The target was an anti-sigma factor antagonist from unclassified Candidatus Omnitrophota.

Target sequence: MEAKLFEQDGVTILQVTGEINISTSPDLRKVFEKNAGKKLVVDLAKVNYIDSSGLATLVEMLKKMKSQGGSLGLAGMSEKVKSLFEITKLDKLFLVYNTQAEAVSRAK

Starting minibinder: SSSESDEEILKELLEAAVNMPPPNAKIILHVVIEAFRDDKEELKKKAIKIIEKLAKEGKVSEEKAKKLIEIIKNA

In silico complex, binder last:
């Protein structure tokens, strides 16, 4: 898993590449903890796989972001990842956007 | 407060789980347990109470509620 962090128009972007699973979640958790309280968008366009541990990590981070006055949006899901969020109804917990650009525009 | 937000997230996940086919519900229950791991035993008690309330309200069958509760207890 590779993660790139940058800021665009007051929104912090976390671009993730690869898999979000039990072996990669600790690294992802560390990035979220350093950015708690911010307006954060996770760009999932380069994420090809998420398992139940990866989903739990995103929910855990949503809880932490909300508790510190921040926000957590998700952008750019592939059809496979989007289907997983829909069948688990997790798409209803998060702010979900089709693209990073849409997320940045609406997160402001 | 953060604890109120956490309880709302927990309730939404469990309401989703009772309305899903069992394989999907199991995924959500595992997500709940892993995402709320800071106090696992207190989480389990809260989750069981929410499912029991949903069964009492007729939102899930008693048989399905027992299966979901057993999954939580054994996690």
């Amino acid at each position: 898993m590779e993660a790139k962090l940058f800021e665009q128009d007051g929104v912090t972007i976390l671009q993730v590449t690869g898999e979000i699973n039990i072996s990669t979640s600790p690294d992802l958790r560390k990035v979220f903890e350093k950015n708690a309280g911010k307006k954060l968008v996770v760009d999932l366009a380069k994420v090809n796989y998420i398992d139940s541990s990866g989903l739990a990590t995103l929910v855990e981070m949503l809880k932490k972001m909300k508790s510190q006055g921040g926000s957590l949006g998700l952008a750019g899901m592939s059809e496979k990842v989007k289907s997983l969020f829909e069948i688990t109804k997790l798409d209803k917990l998060f702010l979900v956007y089709n693209t990073q650009a849409e997320a940045v525009s609406r997160a402001k | 407060s953060s604890s109120e937000s956490d309880e709302e997230i927990l309730k939404e996940l469990l309401e989703a789980a009772v309305n899903m086919p069992p394989p999907n519900a199991k995924i959500i229950l595992h997500v709940v347990i892993e995402a709320f791991r800071d106090d696992k035993e207190e989480l389990k008690k809260k989750a069981i109470k929410i499912i029991e309330k949903l069964a009492k309200e007729g939102k899930v069958s008693e048989e399905k509620a027992k299966k979901l509760i057993e999954i939580i207890k054994n996690a």

All structures and outcomes here came from calculation, not from measurement.

## Design 1: I9K

The mutation I9K, in the binder's first helix, replaced an isoleucine that lay against target residues L62, K63 and L93. Predicted binding was greatly reduced, and the starting sequence remained the incumbent, the best design so far. No reliable bound arrangement emerged. Lysine probably suited the site poorly because it brought a charge between leucines and close to another lysine.

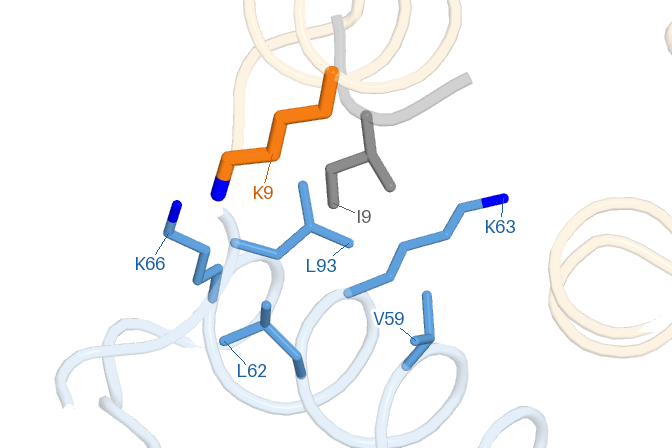
Binder mutation I9K beside target V59, L62, K63, K66 and L93, with the old side chain gray, the new one orange and target residues blue. Here and below, any dashes link polar atoms that lie close in one sampled model; some don't hold up in repeat predictions, and the text doesn't count them.

## Design 2: E12N

E12N shortened and neutralized a first-helix glutamate that rested on target L93. Predicted binding was essentially unchanged, and the mutation was not kept. Asparagine only grazed L93, and binder I28 lost contact with target L90. The glutamate's charge seemed to have contributed little.

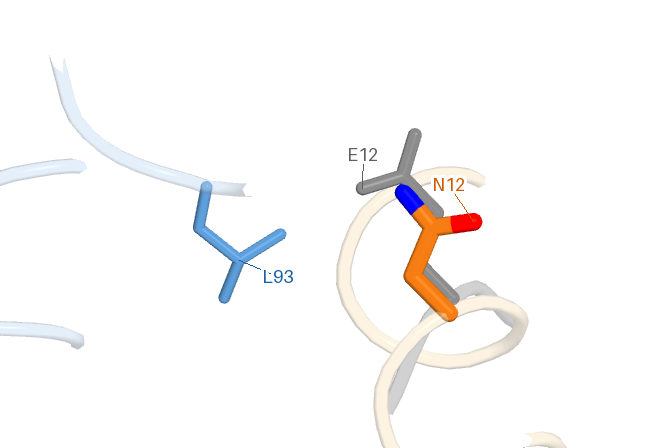
E12N beside target L93.

## Design 3: E12Y

E12Y exchanged the same glutamate, with its contact to target L93, for tyrosine. The calculation favored this design, which became the incumbent. Y12 packed against target K89, K92 and L93 and formed a hydrogen bond to the K89 backbone, although binder I28 again lost target L90. The ring probably helped by covering the leucine and the hydrocarbon stems of the lysines while offering a polar tip to the main chain.

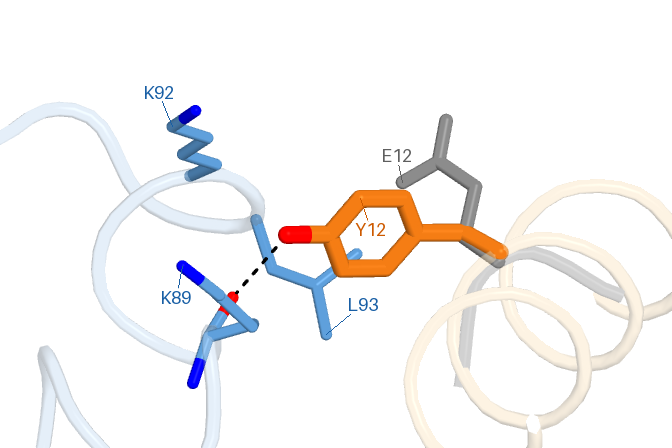
E12Y with target K89, K92 and L93.

## Design 4: S5V and V31I

S5V replaced a first-helix serine that scarcely reached target K66, and V31I enlarged a second-helix valine that sat on target A56 and V59. The pair produced a predicted gain and was carried forward. V5 lay against target K63 and K66, and I31 added target L55 to the valine's contacts, while binder D6 no longer touched target K63. Both mutations plausibly buried more nonpolar surface, but their contributions could not be separated.

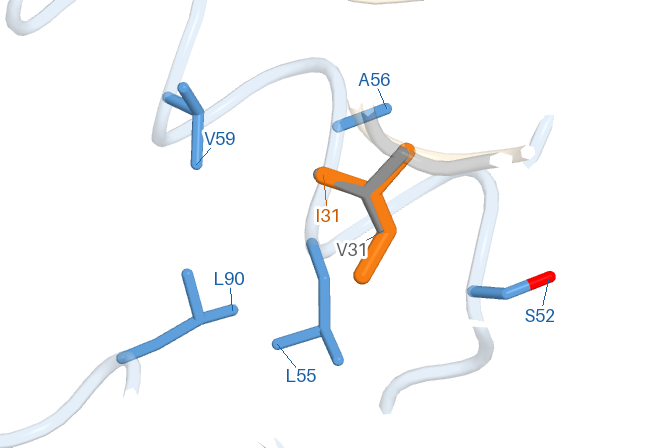
V31I among target S52, L55, A56, V59 and L90.

## Design 5: I28D

I28D put an aspartate in the second helix, where isoleucine had leaned on target T88. It was predicted to weaken binding severely and was discarded. The complex could not be modelled with confidence. The likely costs were lost nonpolar packing and the removal of water from a carboxylate at the interface.

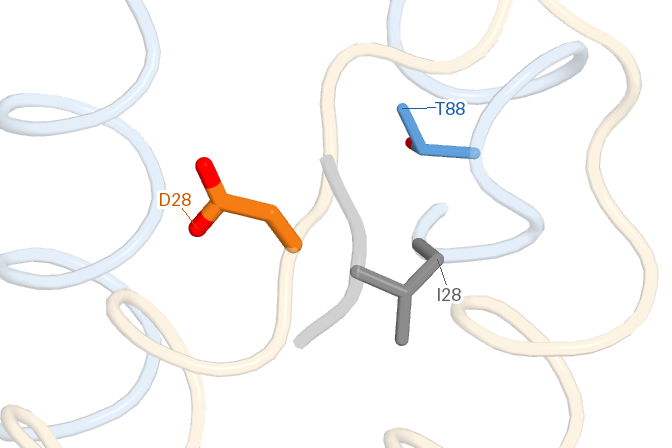
I28D beside target T88.

## Design 6: Y12Q, I28L and L43A

Y12Q removed the tyrosine that packed on target K89, K92 and L93 and hydrogen-bonded to the K89 backbone. I28L reshaped the side chain on target T88, and L43A trimmed a third-helix leucine with no lasting target contact. Predicted binding was improved, making this the new incumbent.

Q12 formed a hydrogen bond to the backbone of target K92, L28 settled against target L90, and A43 stayed clear of the target. Binder I31 also gained target S52 and L90, and binder V5 gained target S67. A closer fit of the second helix around L90 may have explained the gain, though no single mutation could be credited.

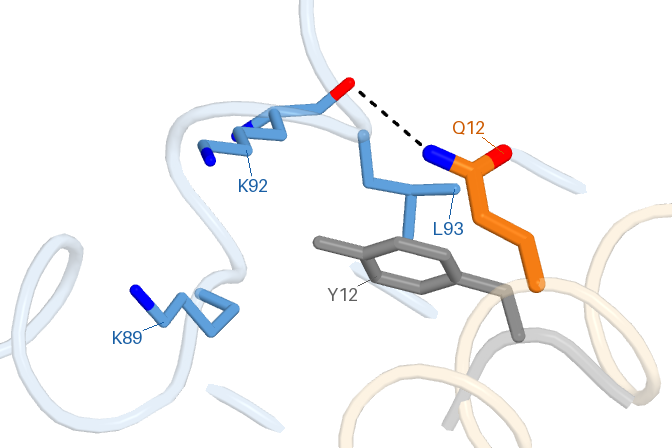
Y12Q with target K89, K92 and L93.

## Design 7: D39I

D39I made a binder loop residue hydrophobic where aspartate had no steady contact with the target. The calculation was indifferent, and the incumbent stood. I39 found no partner either. Neighboring binder D38 gained a salt bridge to target K63 and lost its close approach to the like-charged target E60, but these seemingly helpful shifts brought no predicted benefit.

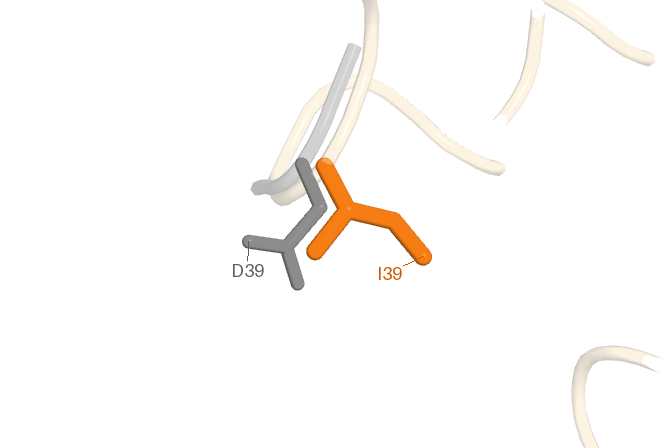
D39I, with no target residue close enough to be drawn.

## Design 8: M20I

M20I substituted a branched side chain for a loop methionine lying on target T88 and K89. There was no clear predicted gain or loss, so methionine stayed. I20 kept the same partners, while binder L28 gained target T88 and binder V5 lost target K63. Either nonpolar side chain apparently covered this patch adequately.

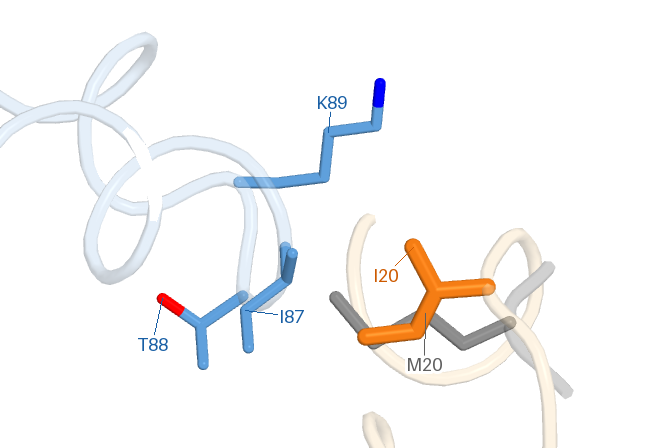
M20I beside target I87, T88 and K89.

## Design 9: I27L, E42R and I51V

I27L altered a second-helix residue that just brushed target T88, while E42R and I51V changed third-helix residues without steady target contacts. Predicted binding held level, and none was retained. L27 packed against target T88, but binder I9 lost target L62, so small changes may have offset each other. R42 and V51 remained outside the interface.

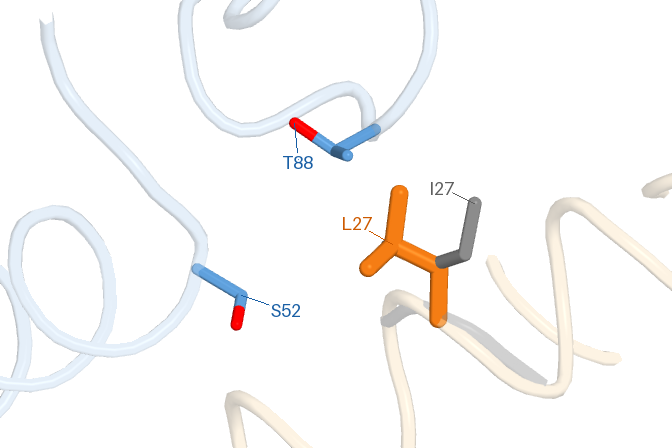
I27L near target S52 and T88.

## Design 10: K11E and M20I

K11E reversed a first-helix charge that did not engage the target, and M20I again replaced the methionine on target T88 and K89. The pair was neither favored nor disfavored, leaving the incumbent in place. E11 made no steady contact, and I20 preserved the methionine's partners. Binder I27 and L28 both gained target T88, whereas binder V5 lost target S67. The charge reversal probably lay too far from the target to matter.

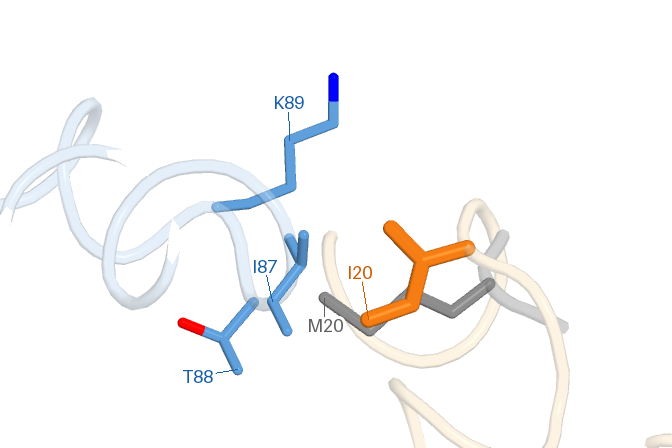
M20I with target I87, T88 and K89.

## Design 11: A75Q

A75Q lengthened the binder's last residue, which had no persistent target contact. Predicted binding was unaffected, and the mutation was dropped. Glutamine likewise did not engage the target, presumably leaving its amide to the solvent.

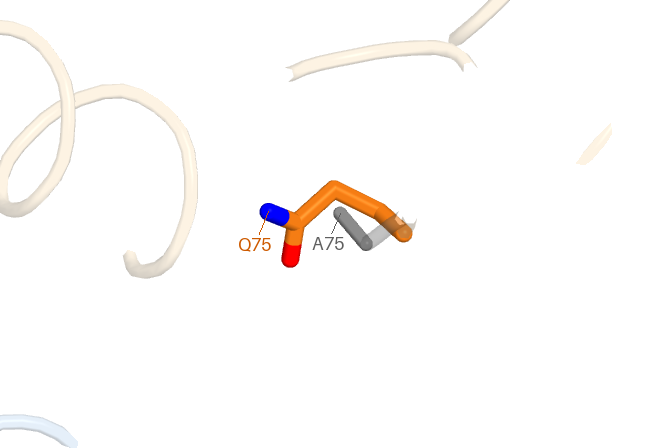
A75Q, with no target residue near enough to be shown.

## Design 12: I31Y

I31Y introduced an aromatic ring where the second-helix isoleucine nestled among target S52, L55, A56 and L90. A large predicted loss followed, and I31 was kept. The calculation yielded no trustworthy docked structure. Since the site had accepted both valine and isoleucine, tyrosine was probably too bulky, and its hydroxyl may have lacked a partner.

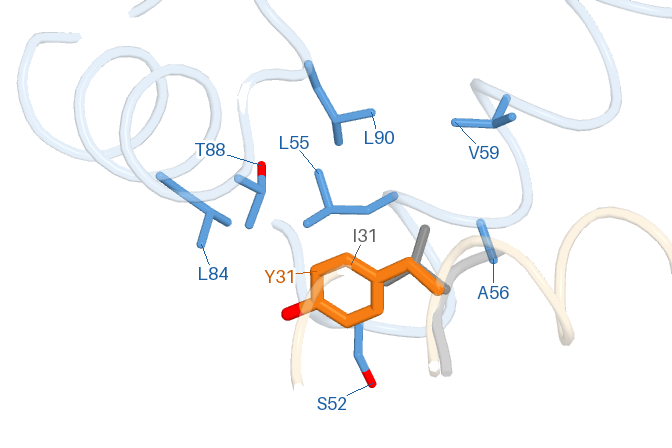
I31Y among target S52, L55, A56, V59, L84, T88 and L90.

## Design 13: A16K, M20I and L54K

A16K extended a first-helix alanine that touched target K89. It came with M20I, at the contact with target T88 and K89, and L54K, at a third-helix position off the interface. Predicted binding was about the same, and the incumbent remained.

K16 reached target K89 and K92, I20 kept the methionine's partners, and K54 made no steady contact. Binder I27 and L28 gained target T88, but binder I9 lost target L93 and binder Q12 lost its hydrogen bond to target K92. The design appeared to have traded some contacts for others of similar value.

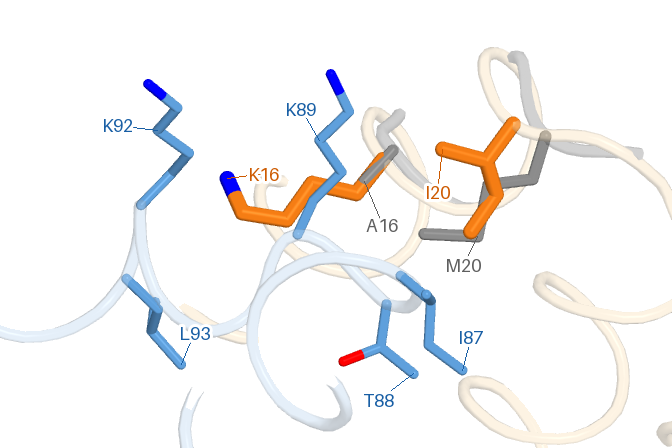
M20I and A16K with target I87, T88, K89, K92 and L93.

## Design 14: A16K and I27L

A16K, at the alanine on target K89, was paired with I27L, at the isoleucine skimming target T88. The combination left predicted binding unchanged and was not adopted. K16 lay along target K89 and L27 packed on target T88, while binder Q12 again lost its hydrogen bond. Unlike the lysine at position 9, this one was tolerated, perhaps because its charged tip could reach water.

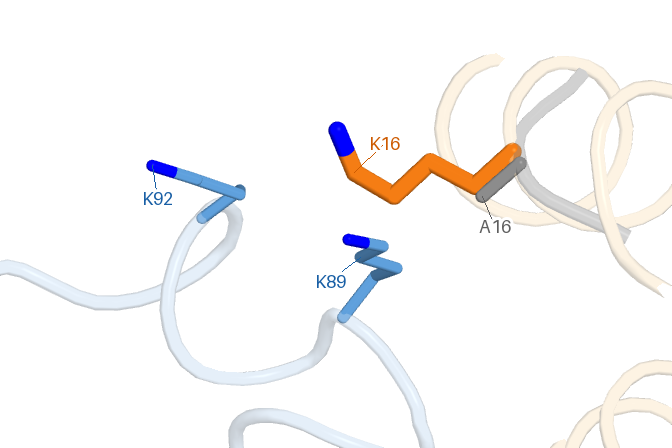
A16K beside target K89 and K92.

## Design 15: D38A

D38A removed a loop carboxylate that formed a salt bridge with target K64 but also sat near target E60. The calculation showed no preference, so aspartate stayed. A38 had no steady target contact. The lost attraction and the relieved repulsion may have roughly cancelled.

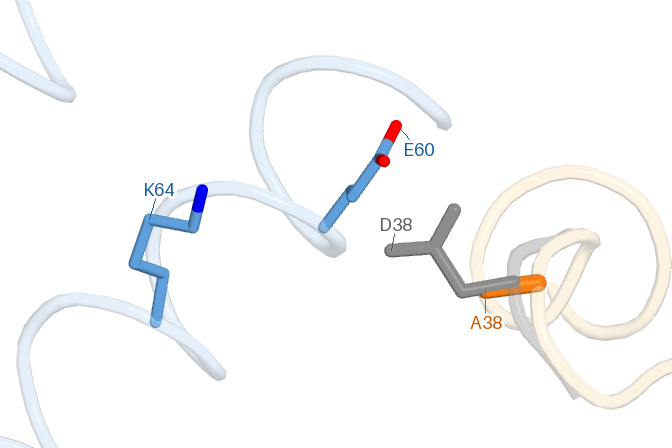
D38A near target E60 and K64.

## Design 16: K26R

K26R exchanged one basic residue for another at a second-helix position lacking stable target contacts. No appreciable change in binding was predicted, and lysine was retained. Arginine also stayed out of the interface, which probably explained the result.

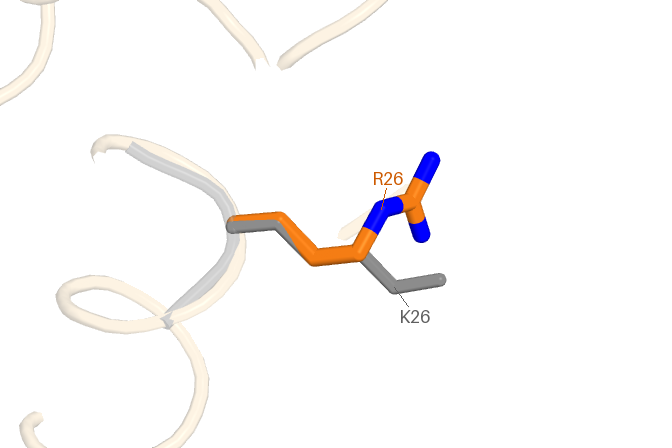
K26R, with no target residue within drawing range.

## Design 17: A16K and M20I

A16K and M20I together replaced the alanine on target K89 and the methionine on target T88 and K89. Predicted binding again matched that of the incumbent, which stood. K16 spread across target K89, K92 and L93, I20 held the methionine's contacts, and binder I27 and L28 gained target T88. As in design 13, binder I9 lost target L93 and binder Q12 lost its hydrogen bond, suggesting that the lysine competed with its neighbors for the same surface.

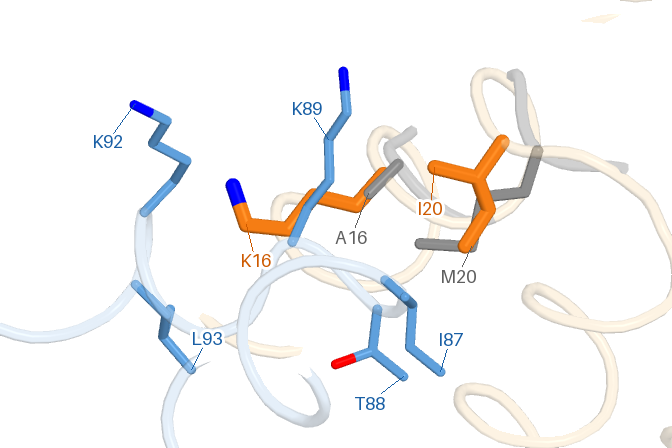
M20I and A16K beside target I87, T88, K89, K92 and L93.

## What the predictions favored

Design 6 was the best overall, carrying S5V, E12Q, I28L, V31I and L43A relative to the start. Its predicted binding was greatly improved, and its interface was modelled with confidence.

Final sequence: SSSEVDEEILKQLLEAAVNMPPPNAKILLHIVIEAFRDDKEEAKKKAIKIIEKLAKEGKVSEEKAKKLIEIIKNA

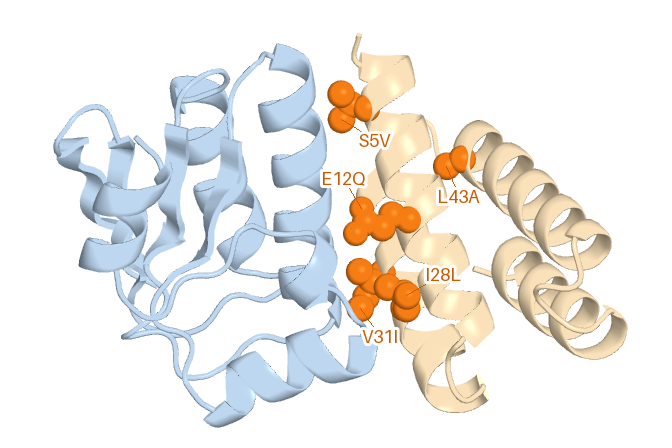
The final complex, with the target pale blue, the binder pale orange and side chains differing from the start as orange spheres.

The predictions favored medium-sized aliphatic side chains at the heart of the interface: binder I9 against target L62, K63 and L93, binder L28 against target L90, and binder I31 among target S52, L55, A56 and L90. Valine at binder position 5, along target K63, K66 and S67, was part of a favored pair. Position 12 did well with a side chain long enough to hydrogen-bond to the target backbone, either tyrosine or, in combination, glutamine. Position 16 accepted alanine or lysine, position 20 methionine or isoleucine, and position 27 isoleucine or leucine.

Other contacts were never tested by mutation: binder L13 on target L93, binder A35 on target A56, V59 and E60, and binder F36 on target K63. The same held for the hydrogen bond from binder E34 to target S53 and the salt bridge from binder R37 to target E60.

Changes confined to positions off the interface, or contacts gained at the expense of others, offered no predicted advantage. The calculation most strongly disfavored putting a charge into the nonpolar contacts, as with lysine at binder position 9 or aspartate at 28, and putting a bulky tyrosine at 31.